Client: The target is a TROVE domain-containing protein from Actinomycetota: MGVGRRLAAGPLTAEVWTALIPTMGYMALLRNLRNFDRAGVSDEVAATVAARLADPEQVARSRQLPMRFLSAYRAAPSLRWAWALERALDASLANVPSLPGRTLVLVDRSGSMFYSEVSGNSDLTRADAAALFGTAIALRAENADLVQFGSTAKPVELRAGESVLPVVRDRFGDLGGTNTVGALRRFYRRHDRVVIVTDEQHSGRTLPGKAVPRDVPVYTWNLAGYEFGHTEGRFTFGGLSDAAFGMVPLLEAGEREVWPF

The starting nanobody is: QVQLQESGGGLVQAGGSLRLSCAASGRISDVDFMAWFRQTPGKEREFVAAILWANDQTLYADSVKGRLTISRGNAKNTVSLQMNVLKPDDTAVYYCAAFNFDAEEDLDYWGQGTQVTVSS

Here is the predicted structure of the unmutated complex.
């Protein structure tokens, strides 16, 4: 049909890239870091690209969310991009919706979370993605309690203005098995909603049971690929992507339910 | 959305000249630059020349500098490659390409190619 659809940018030279960079939009810059390195774009020019990637106003206008930037950070072809991608990740929190009221966030840190990728095309583990999602929600929410769980459960302390990547990297442990009900019994305290990120094979229908009042919604992201399900204020989603950040605001606004597949 | 059609290839003696044209149609205003590449059998495509759509800045591979000239043609949505002092090493299939960088994906469009043969 059309002639060519994917950019075959391998043959472009550093001179061509250097001339193009001032005219390229934010997402085009982000997508082409490997090509800039392969072509030998100078450190001086790369610094201008990095400055644009890290610019909070440009991150906000891009509407990109934290998972995009964690993926880019993990996939970065060289260290000259790392600082900018970390700053872009932090700036992307402004694009995460702020949840009103009090939110309880449970992040699964059981052994199975470390051995599987979020998707077949990602360098992210389930543990990384869950920690990022939970941390981003908690940092943006009006009031949040962030808890990691496995066989045991413990809070993750957050400070205003903290950088996300050190929290994801350093403040979460490996907690062995999986005891979601125990975590809920210990940490649920009249929150307005509960968010759970796990890879358990069971739906959220059985997890919250009596540990959370029936009129308090529970949103469970199951990273093992379950389809969406909803029963009596218990929502279950399969997979985890940046689209997940919008689901709670959408459902609580009283709009028609939107299946996330 | 951008469709490209090359013309002007053919057989020429060493030292001769040829003018290639590429007619672009569709949503040409979305294109960021157009370029010529060439390919000989068994080798990768090689950059030849580019023209940036917004400001007509031109860029050339070192191997063709001074001999080949890319420009916009007189007809709307046309680019040209004037090829002078041709050498047998310039024998290749010449491809016109257009490149678009947008918010969701980077796109490239390629013509079918036109054969240039330089006999010694």
């Amino acid at each position: 049909m059309g002639v060519g659809r994917r950019l075959a940018a391998g043959p472009l030279t550093a001179e061509v890239w250097t001339a193009l960079i001032p005219t390229m939009g934010y997402m085009a810059l982000l997508r082409n870091l490997r090509n800039f390195d392969r072509a030998g774009v100078s450190d001086e020019v790369a610094a201008t690209v990095a400055a644009r990637l890290a610019d909070p106003e440009q991150v906000a206008r891009s509407r990109q969310l934290p998972m995009r930037f964690l993926s880019a950070y993990r996939a970065a072809p060289s260290l000259r991009w790392a600082w900018a991608l970390e700053r872009a990740l932090d700036a992307s929190l402004a694009n995460v919706p702020s949840l009103p009221g009090r939110t309880l966030v449970l992040v699964d840190r059981s052994g199975s979370m470390f051995y599987s990728e979020v998707s077949g095309n990602s360098d992210l583990t389930r543990a990384d993605a869950a920690a990022l999602f939970g941390t981003a929600i908690a940092l943006r929410a009006e009031n949040a309690d962030l808890v990691q769980f496995g066989s045991t459960a413990k809070p993750v302390e957050l400070r205003a203005g903290e950088s996300v990547l050190p929290v994801v990297r350093d403040r979460f442990g490996d907690l062995g098995g999986t005891n979601t009900v125990g975590a809920l019994r210990r940490f649920y305290r009249r929150h307005d909603r509960v968010v759970i990120v796990t890879d358990e094979q069971h739906s959220g229908r059985t997890l919250p049971g009596k540990a959370v009042p029936r009129d308090v919604p529970v949103y469970t992201w199951n990273l093992a690929g379950y389809e969406f399900g909803h029963t009596e204020g218990r929502f279950t989603f399969g997979g985890l992507s940046d689209a997940a950040f919008g689901m709670v605001p959408l459902l609580e606004a009283g709009e028609r339910e939107v299946w996330p597949f | 959305q951008v469709q490209l059609q090359e013309s002007g290839g053919g057989l020429v003696q060493a030292g001769g000249s040829l003018r290639l044209s590429c007619a672009a149609s569709g949503r040409i205003s979305d294109v960021d630059f157009m370029a010529w590449f060439r390919q000989t059998p068994g080798k990768e495509r090689e950059f030849v020349a580019a023209i940036l759509w917004a400001n007509d800045q031109t860029l050339y591979a070192d191997s063709v500098k001074g001999r080949l000239t890319i420009s916009r043609g007189n007809a709307k949505n046309t680019v040209s490659l004037q090829m002078n002092v041709l050498k047998p090493d310039d024998t290749a299939v010449y491809y016109c390409a257009a490149f678009n960088f947008d918010a969701e994906e980077d796109l490239d469009y390629w013509g079918q190619g036109t054969q240039v043969t330089v006999s010694s």

Consultant: Every structure and outcome here comes from computational prediction, not from measurement.

Client: The first step is F101I in the nanobody's CDR3, numbering sequentially along each chain. What happens?

Consultant: Predicted binding is much weaker. The binder's Phe101 lies against a hydrophobic patch formed by target Leu7, Trp17, Leu20, Met24 and Ala28. Isoleucine is smaller and may cover it less well, but the variant cannot be placed reliably, so its contacts are unknown. The starting design remains the current lead.

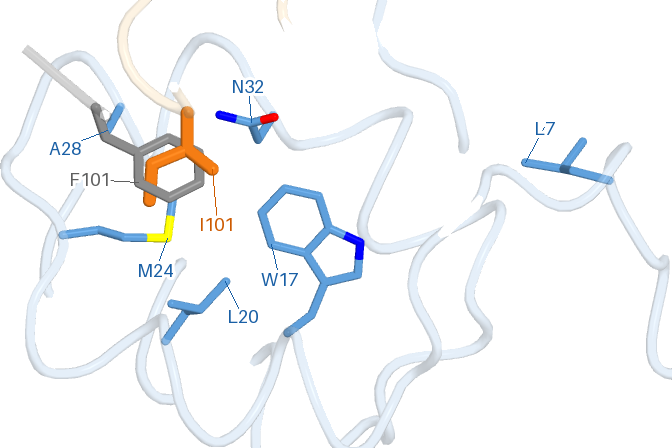
F101I is shown near target Leu7, Trp17, Leu20 and Met24, with the old side chain gray, the new one orange and target residues blue. The close-ups each come from a single predicted structure, whose polar contacts are dashed; some don't hold up in repeat predictions, and the text doesn't count them.

Client: What about F101I/D102N/D106N, all in CDR3?

Consultant: Together they are predicted to be tolerated, with no gain, so the lead stays. Binder Ile101 retains target Trp17, Leu20 and Met24, while Asn102 hydrogen-bonds to the backbone of target Gly25. Binder Asn106 loses the salt bridge to target Arg31 but keeps a hydrogen bond to Asn32 and touches Ala9. The asparagines apparently offset F101I, though their shares cannot be separated.

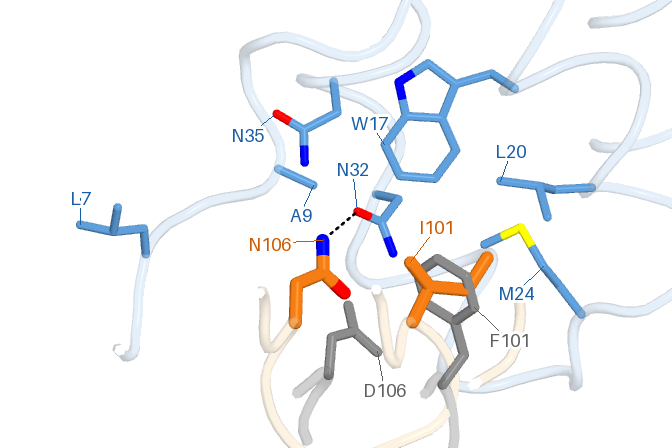
F101I and D106N are shown with target Ala9, Trp17, Leu20, Met24 and Asn32.

Client: And L107F, further along that loop?

Consultant: The modelled interface is about as good as before, and the change is not kept. Both side chains only graze target Arg5 and Leu7, so the ring finds no extra packing. Binder Glu105 loses its backbone hydrogen bond to target Arg31 without evident cost.

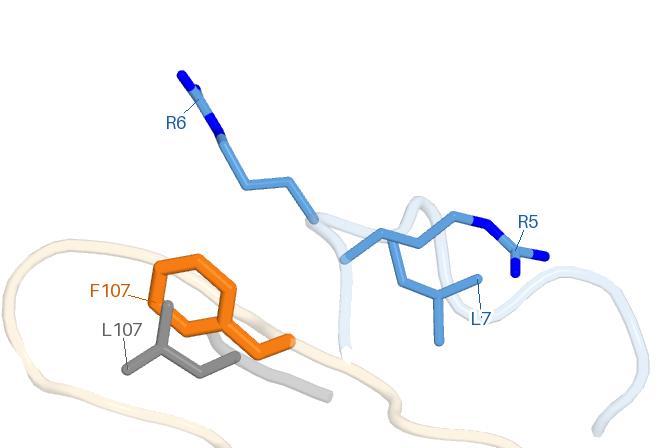
L107F is shown beside target Arg5, Arg6 and Leu7.

Client: How does L52W/A103F/L107Y fare?

Consultant: It is predicted to be very damaging. In the lead, Leu52 of CDR2 rests on target Ala19 and Leu20, and the backbone of binder Ala103 bonds to target Arg31. The added aromatic bulk might crowd these sites, but there is no dependable structure to show it, and no single change can be blamed.

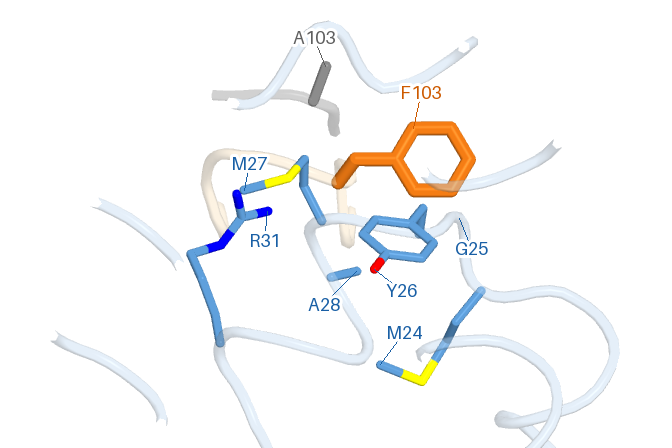
A103F, laid onto the earlier design's pose, is shown near target Met24, Met27 and Arg31.

Client: What does L107E do alone?

Consultant: The modelled interface deteriorates sharply, leaving no trustworthy binding arrangement. An acid near target Arg5 might look attractive, and binder Leu107's marginal contacts do not explain the loss. Since phenylalanine is tolerated, the loop may prefer a nonpolar residue here.

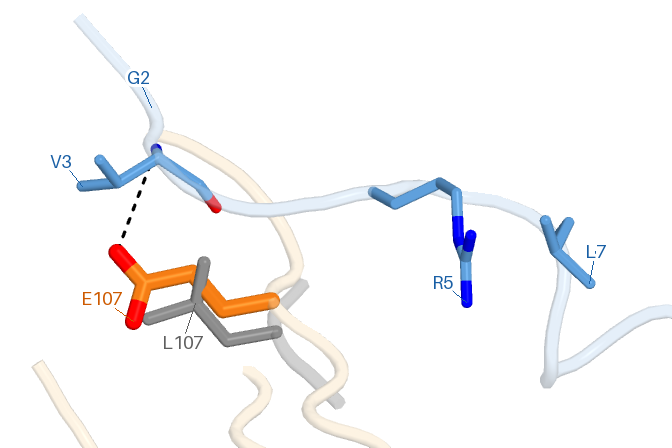
L107E is shown with target Val3, Arg5 and Leu7.

Client: And D102Q?

Consultant: Predicted binding is weaker. Binder Asp102 bonds to target Arg31 through its backbone, whereas Gln102 makes no consistent contact, and binder Glu105's backbone bond to that arginine also goes. The side chain may therefore matter by shaping the loop.

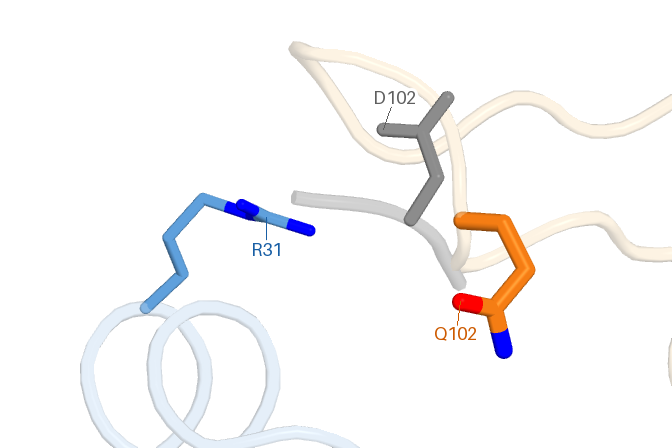
D102Q is shown beside target Arg31.

Client: What comes of L59I/D106S/L107Y?

Consultant: This step is predicted to be harmful. In CDR2, Ile59 keeps target Ala19 but loses Val16. Binder Ser106 still hydrogen-bonds to target Asn32 but, being neutral, cannot form the salt bridge to Arg31, which also loses its bond to binder Glu105's backbone. New packing of binder Tyr107 against target Arg6 apparently does not compensate.

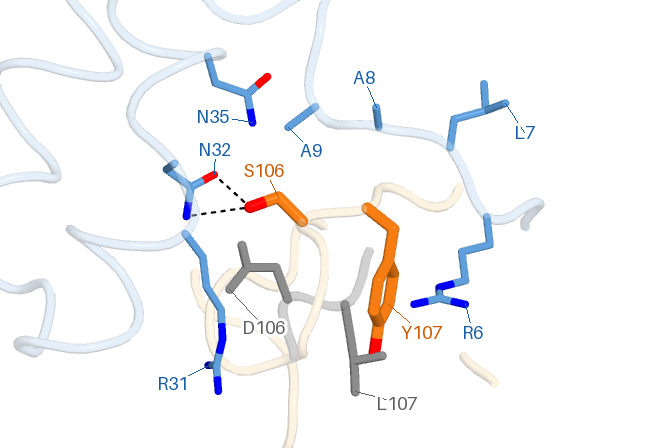
D106S and L107Y are shown with target Arg6, Arg31 and Asn32.

Client: How about E104Y/E105Q/D106S?

Consultant: Predicted binding becomes far weaker, and the nanobody has no reliable placement. In the lead, Glu104 only brushes target Arg31, but Glu105 and Asp106 form salt bridges with target Arg5 and Arg31, respectively. Stripping negative charge from a loop facing arginines is a plausible cause.

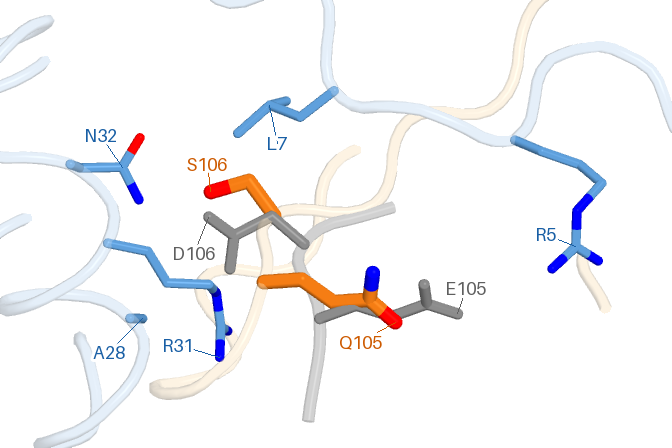
D106S and E105Q, laid onto the earlier design's pose, are shown near target Arg5, Arg31 and Asn32.

Client: What is the result of L52K/F101L/D108E?

Consultant: The modelled interface deteriorates badly, and the new contacts cannot be read. The changes put a charge where binder Leu52 meets nonpolar residues, remove the Phe101 ring, and lengthen Asp108, which touches target Leu7 and bonds to its backbone. Any of these could contribute.

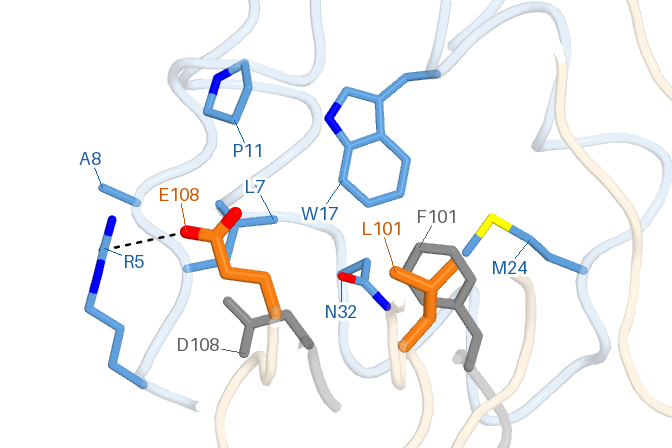
D108E and F101L are shown with target Leu7, Trp17 and Met24.

Client: And F101Y by itself?

Consultant: It is predicted to be damaging. Binder Tyr101 keeps target Met24 and Ala28 and gains a backbone hydrogen bond to Asn32, but leaves Leu7, Trp17 and Leu20. The nanobody shifts, and its Ala103 and Glu105 lose their backbone bonds to target Arg31. The added hydroxyl probably suits this hydrophobic patch poorly.

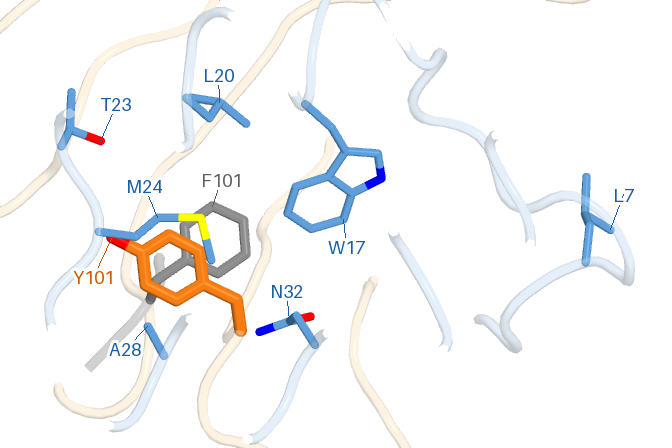
F101Y is shown among target Trp17, Leu20, Met24, Ala28 and Asn32.

Client: What does A54I/D102N/A103D give?

Consultant: Predicted binding is stronger, and this becomes the current lead. Position 54 in CDR2 has no stable target contact before or after, while binder positions 102 and 103 keep their backbone bonds to target Arg31. The contacts thus leave the gain unexplained. Moving the negative charge along the loop may suit that arginine, but no change is isolated.

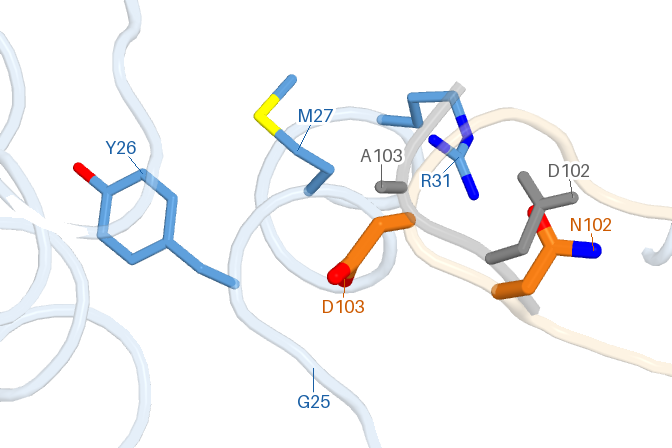
A103D and D102N are shown near target Gly25, Tyr26, Met27 and Arg31.

Client: From that lead, what about F33N/L59V/F101Y?

Consultant: The combination is predicted to be very harmful, and no credible complex emerges. In the lead, Phe33 of CDR1 covers target Leu12, Val16 and Leu20, Leu59 meets target Glu15 and Val16, and Phe101 meets target Trp17 and Met24. Smaller or more polar replacements probably undermine this largely hydrophobic packing.

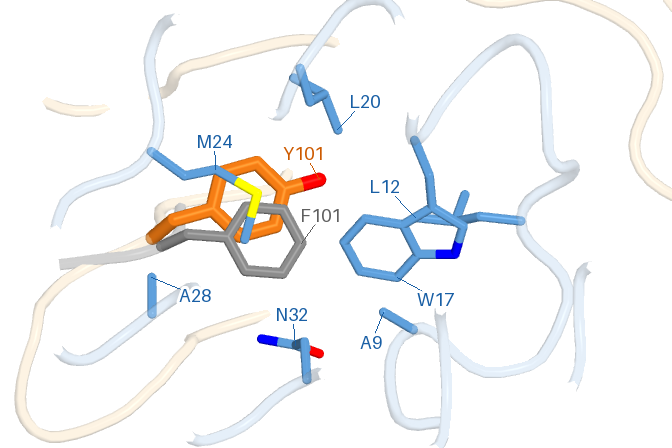
F101Y, laid onto the earlier design's pose, is shown near target Trp17, Leu20 and Met24.

Client: And D106N alone?

Consultant: Predicted binding is much weaker, with the nanobody's position left uncertain. Its Asp106 pairs with target Arg31 and hydrogen-bonds to Asn32. Asparagine has a similar shape without the charge, suggesting that this lead depends on the salt bridge. Context matters, however, since the same change is tolerated within F101I/D102N/D106N.

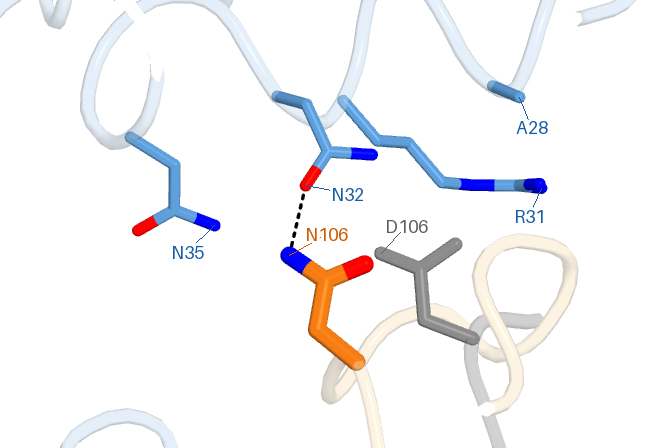
D106N is shown beside target Arg31 and Asn32.

Client: How does D106Q compare with the lead?

Consultant: The modelled interface deteriorates severely here too, and no reliable contacts can be assigned. Glutamine also lacks the charge, and its extra reach apparently cannot replace the pairing with target Arg31.

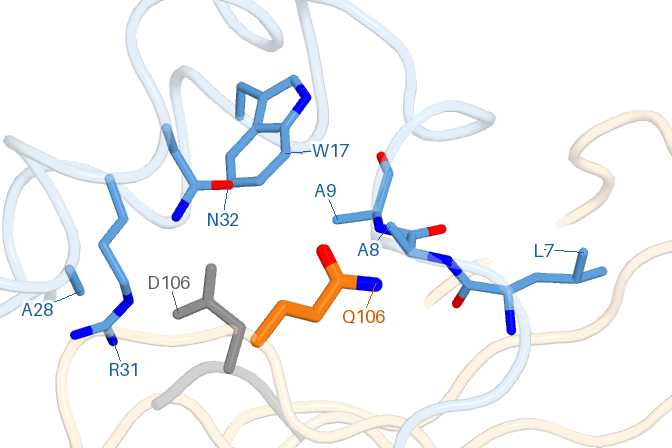
D106Q, laid onto the earlier design's pose, is shown near target Leu7, Arg31 and Asn32.

Client: What happens with F33L?

Consultant: It is predicted to be advantageous and joins the current lead. Binder Leu33 touches target Leu12, Val16 and Leu20, just as phenylalanine does. Elsewhere, binder Tyr109 gains contact with target Val3, and framework Phe37 loses target Leu12. A smaller, still hydrophobic side chain may let the surfaces settle together more comfortably.

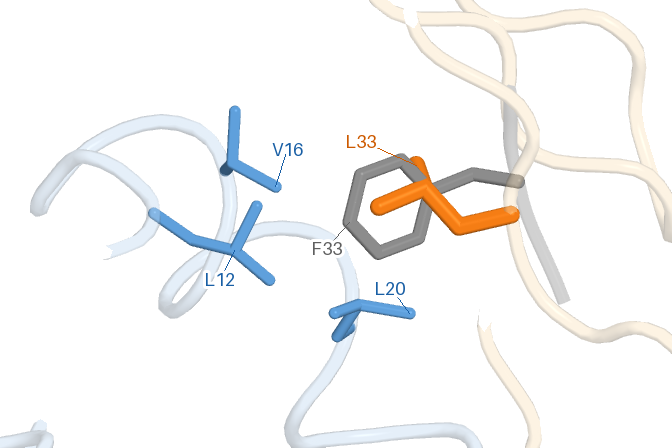
F33L is shown against target Leu12, Val16 and Leu20.

Client: And L33N/I54V/N102S?

Consultant: Predicted binding is far weaker. Binder Asn33 retains only target Leu20, while Val54 still skims target Thr23 and Ser102 keeps the backbone bond to target Arg31. In the framework, Phe47 loses target Thr13, and Arg45 comes close to the like-charged target Arg5. A polar residue at 33 is the likeliest culprit, though it is not tested alone.

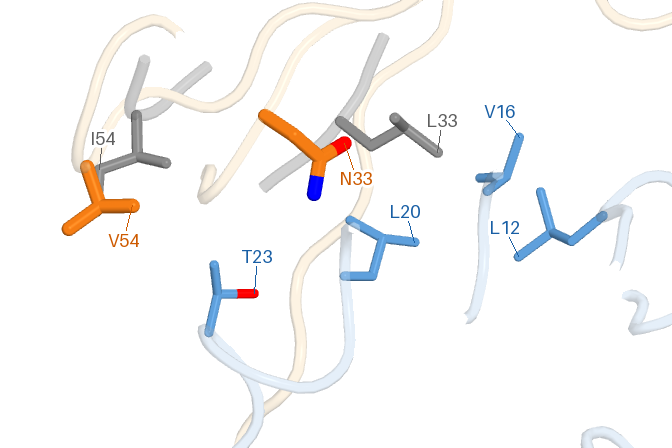
L33N and I54V are shown with target Leu12, Val16, Leu20 and Thr23.

Client: What does F101I do in the current lead?

Consultant: It is predicted to be harmful and is not kept. Binder Ile101 holds target Trp17 and Met24 but loses Leu20. Binder Leu33 loses target Val16, and Asn102 and Glu105 lose their backbone bonds to target Arg31. New contacts with target Gly4, Arg6 and Gly25 seem insufficient, suggesting that the ring also helps position the loop.

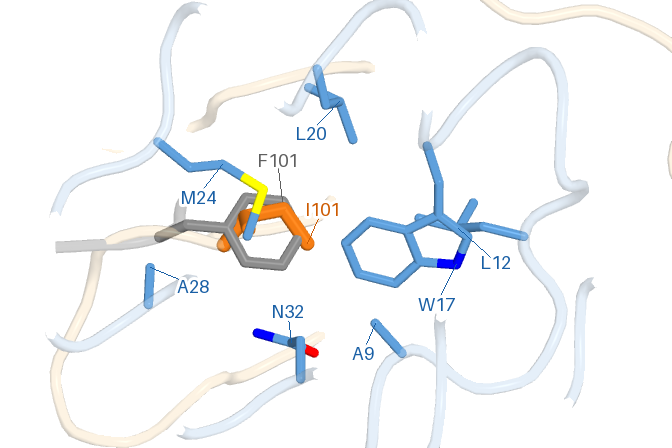
F101I is shown near target Trp17, Leu20 and Met24.

Client: Which design is best overall?

Consultant: The one carrying F33L/A54I/D102N/A103D. Its predicted binding is much stronger than the starting design's, and its interface is modelled with moderate confidence. Its sequence is: QVQLQESGGGLVQAGGSLRLSCAASGRISDVDLMAWFRQTPGKEREFVAAILWINDQTLYADSVKGRLTISRGNAKNTVSLQMNVLKPDDTAVYYCAAFNFNDEEDLDYWGQGTQVTVSS

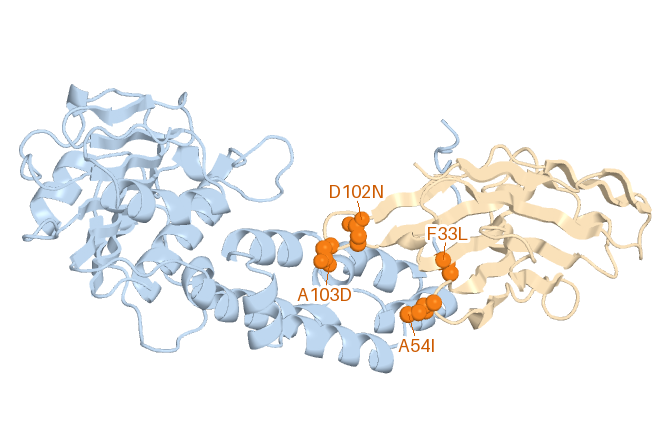
The whole final complex is shown with the target pale blue, the binder pale orange and side chains that differ from the start as orange spheres.

Client: So what does this target want from a binder?

Consultant: The predictions favor hydrophobic packing beside a polar grip on target Arg31. For the packing, they prefer leucine at binder position 33, against target Leu12, Val16 and Leu20, and phenylalanine at 101, against target Trp17, Leu20 and Met24. Binder Phe47, Leu52 and Leu59 extend that surface, though none is tested alone.

For the grip, they favor aspartate at binder position 106, meeting target Arg31 and Asn32, while the backbones of binder Asn102, Asp103 and Glu105 bond to that arginine. Binder Ile54, Asn102 and Asp103 are supported only as a set.

In the binder, the predictions argue against tyrosine or a lone isoleucine change at 101, glutamine at 102, glutamate at 107 and neutralizing 106 by itself. They also disfavor combinations that make 33 polar, strip acids from CDR3 or add several bulky aromatics at once.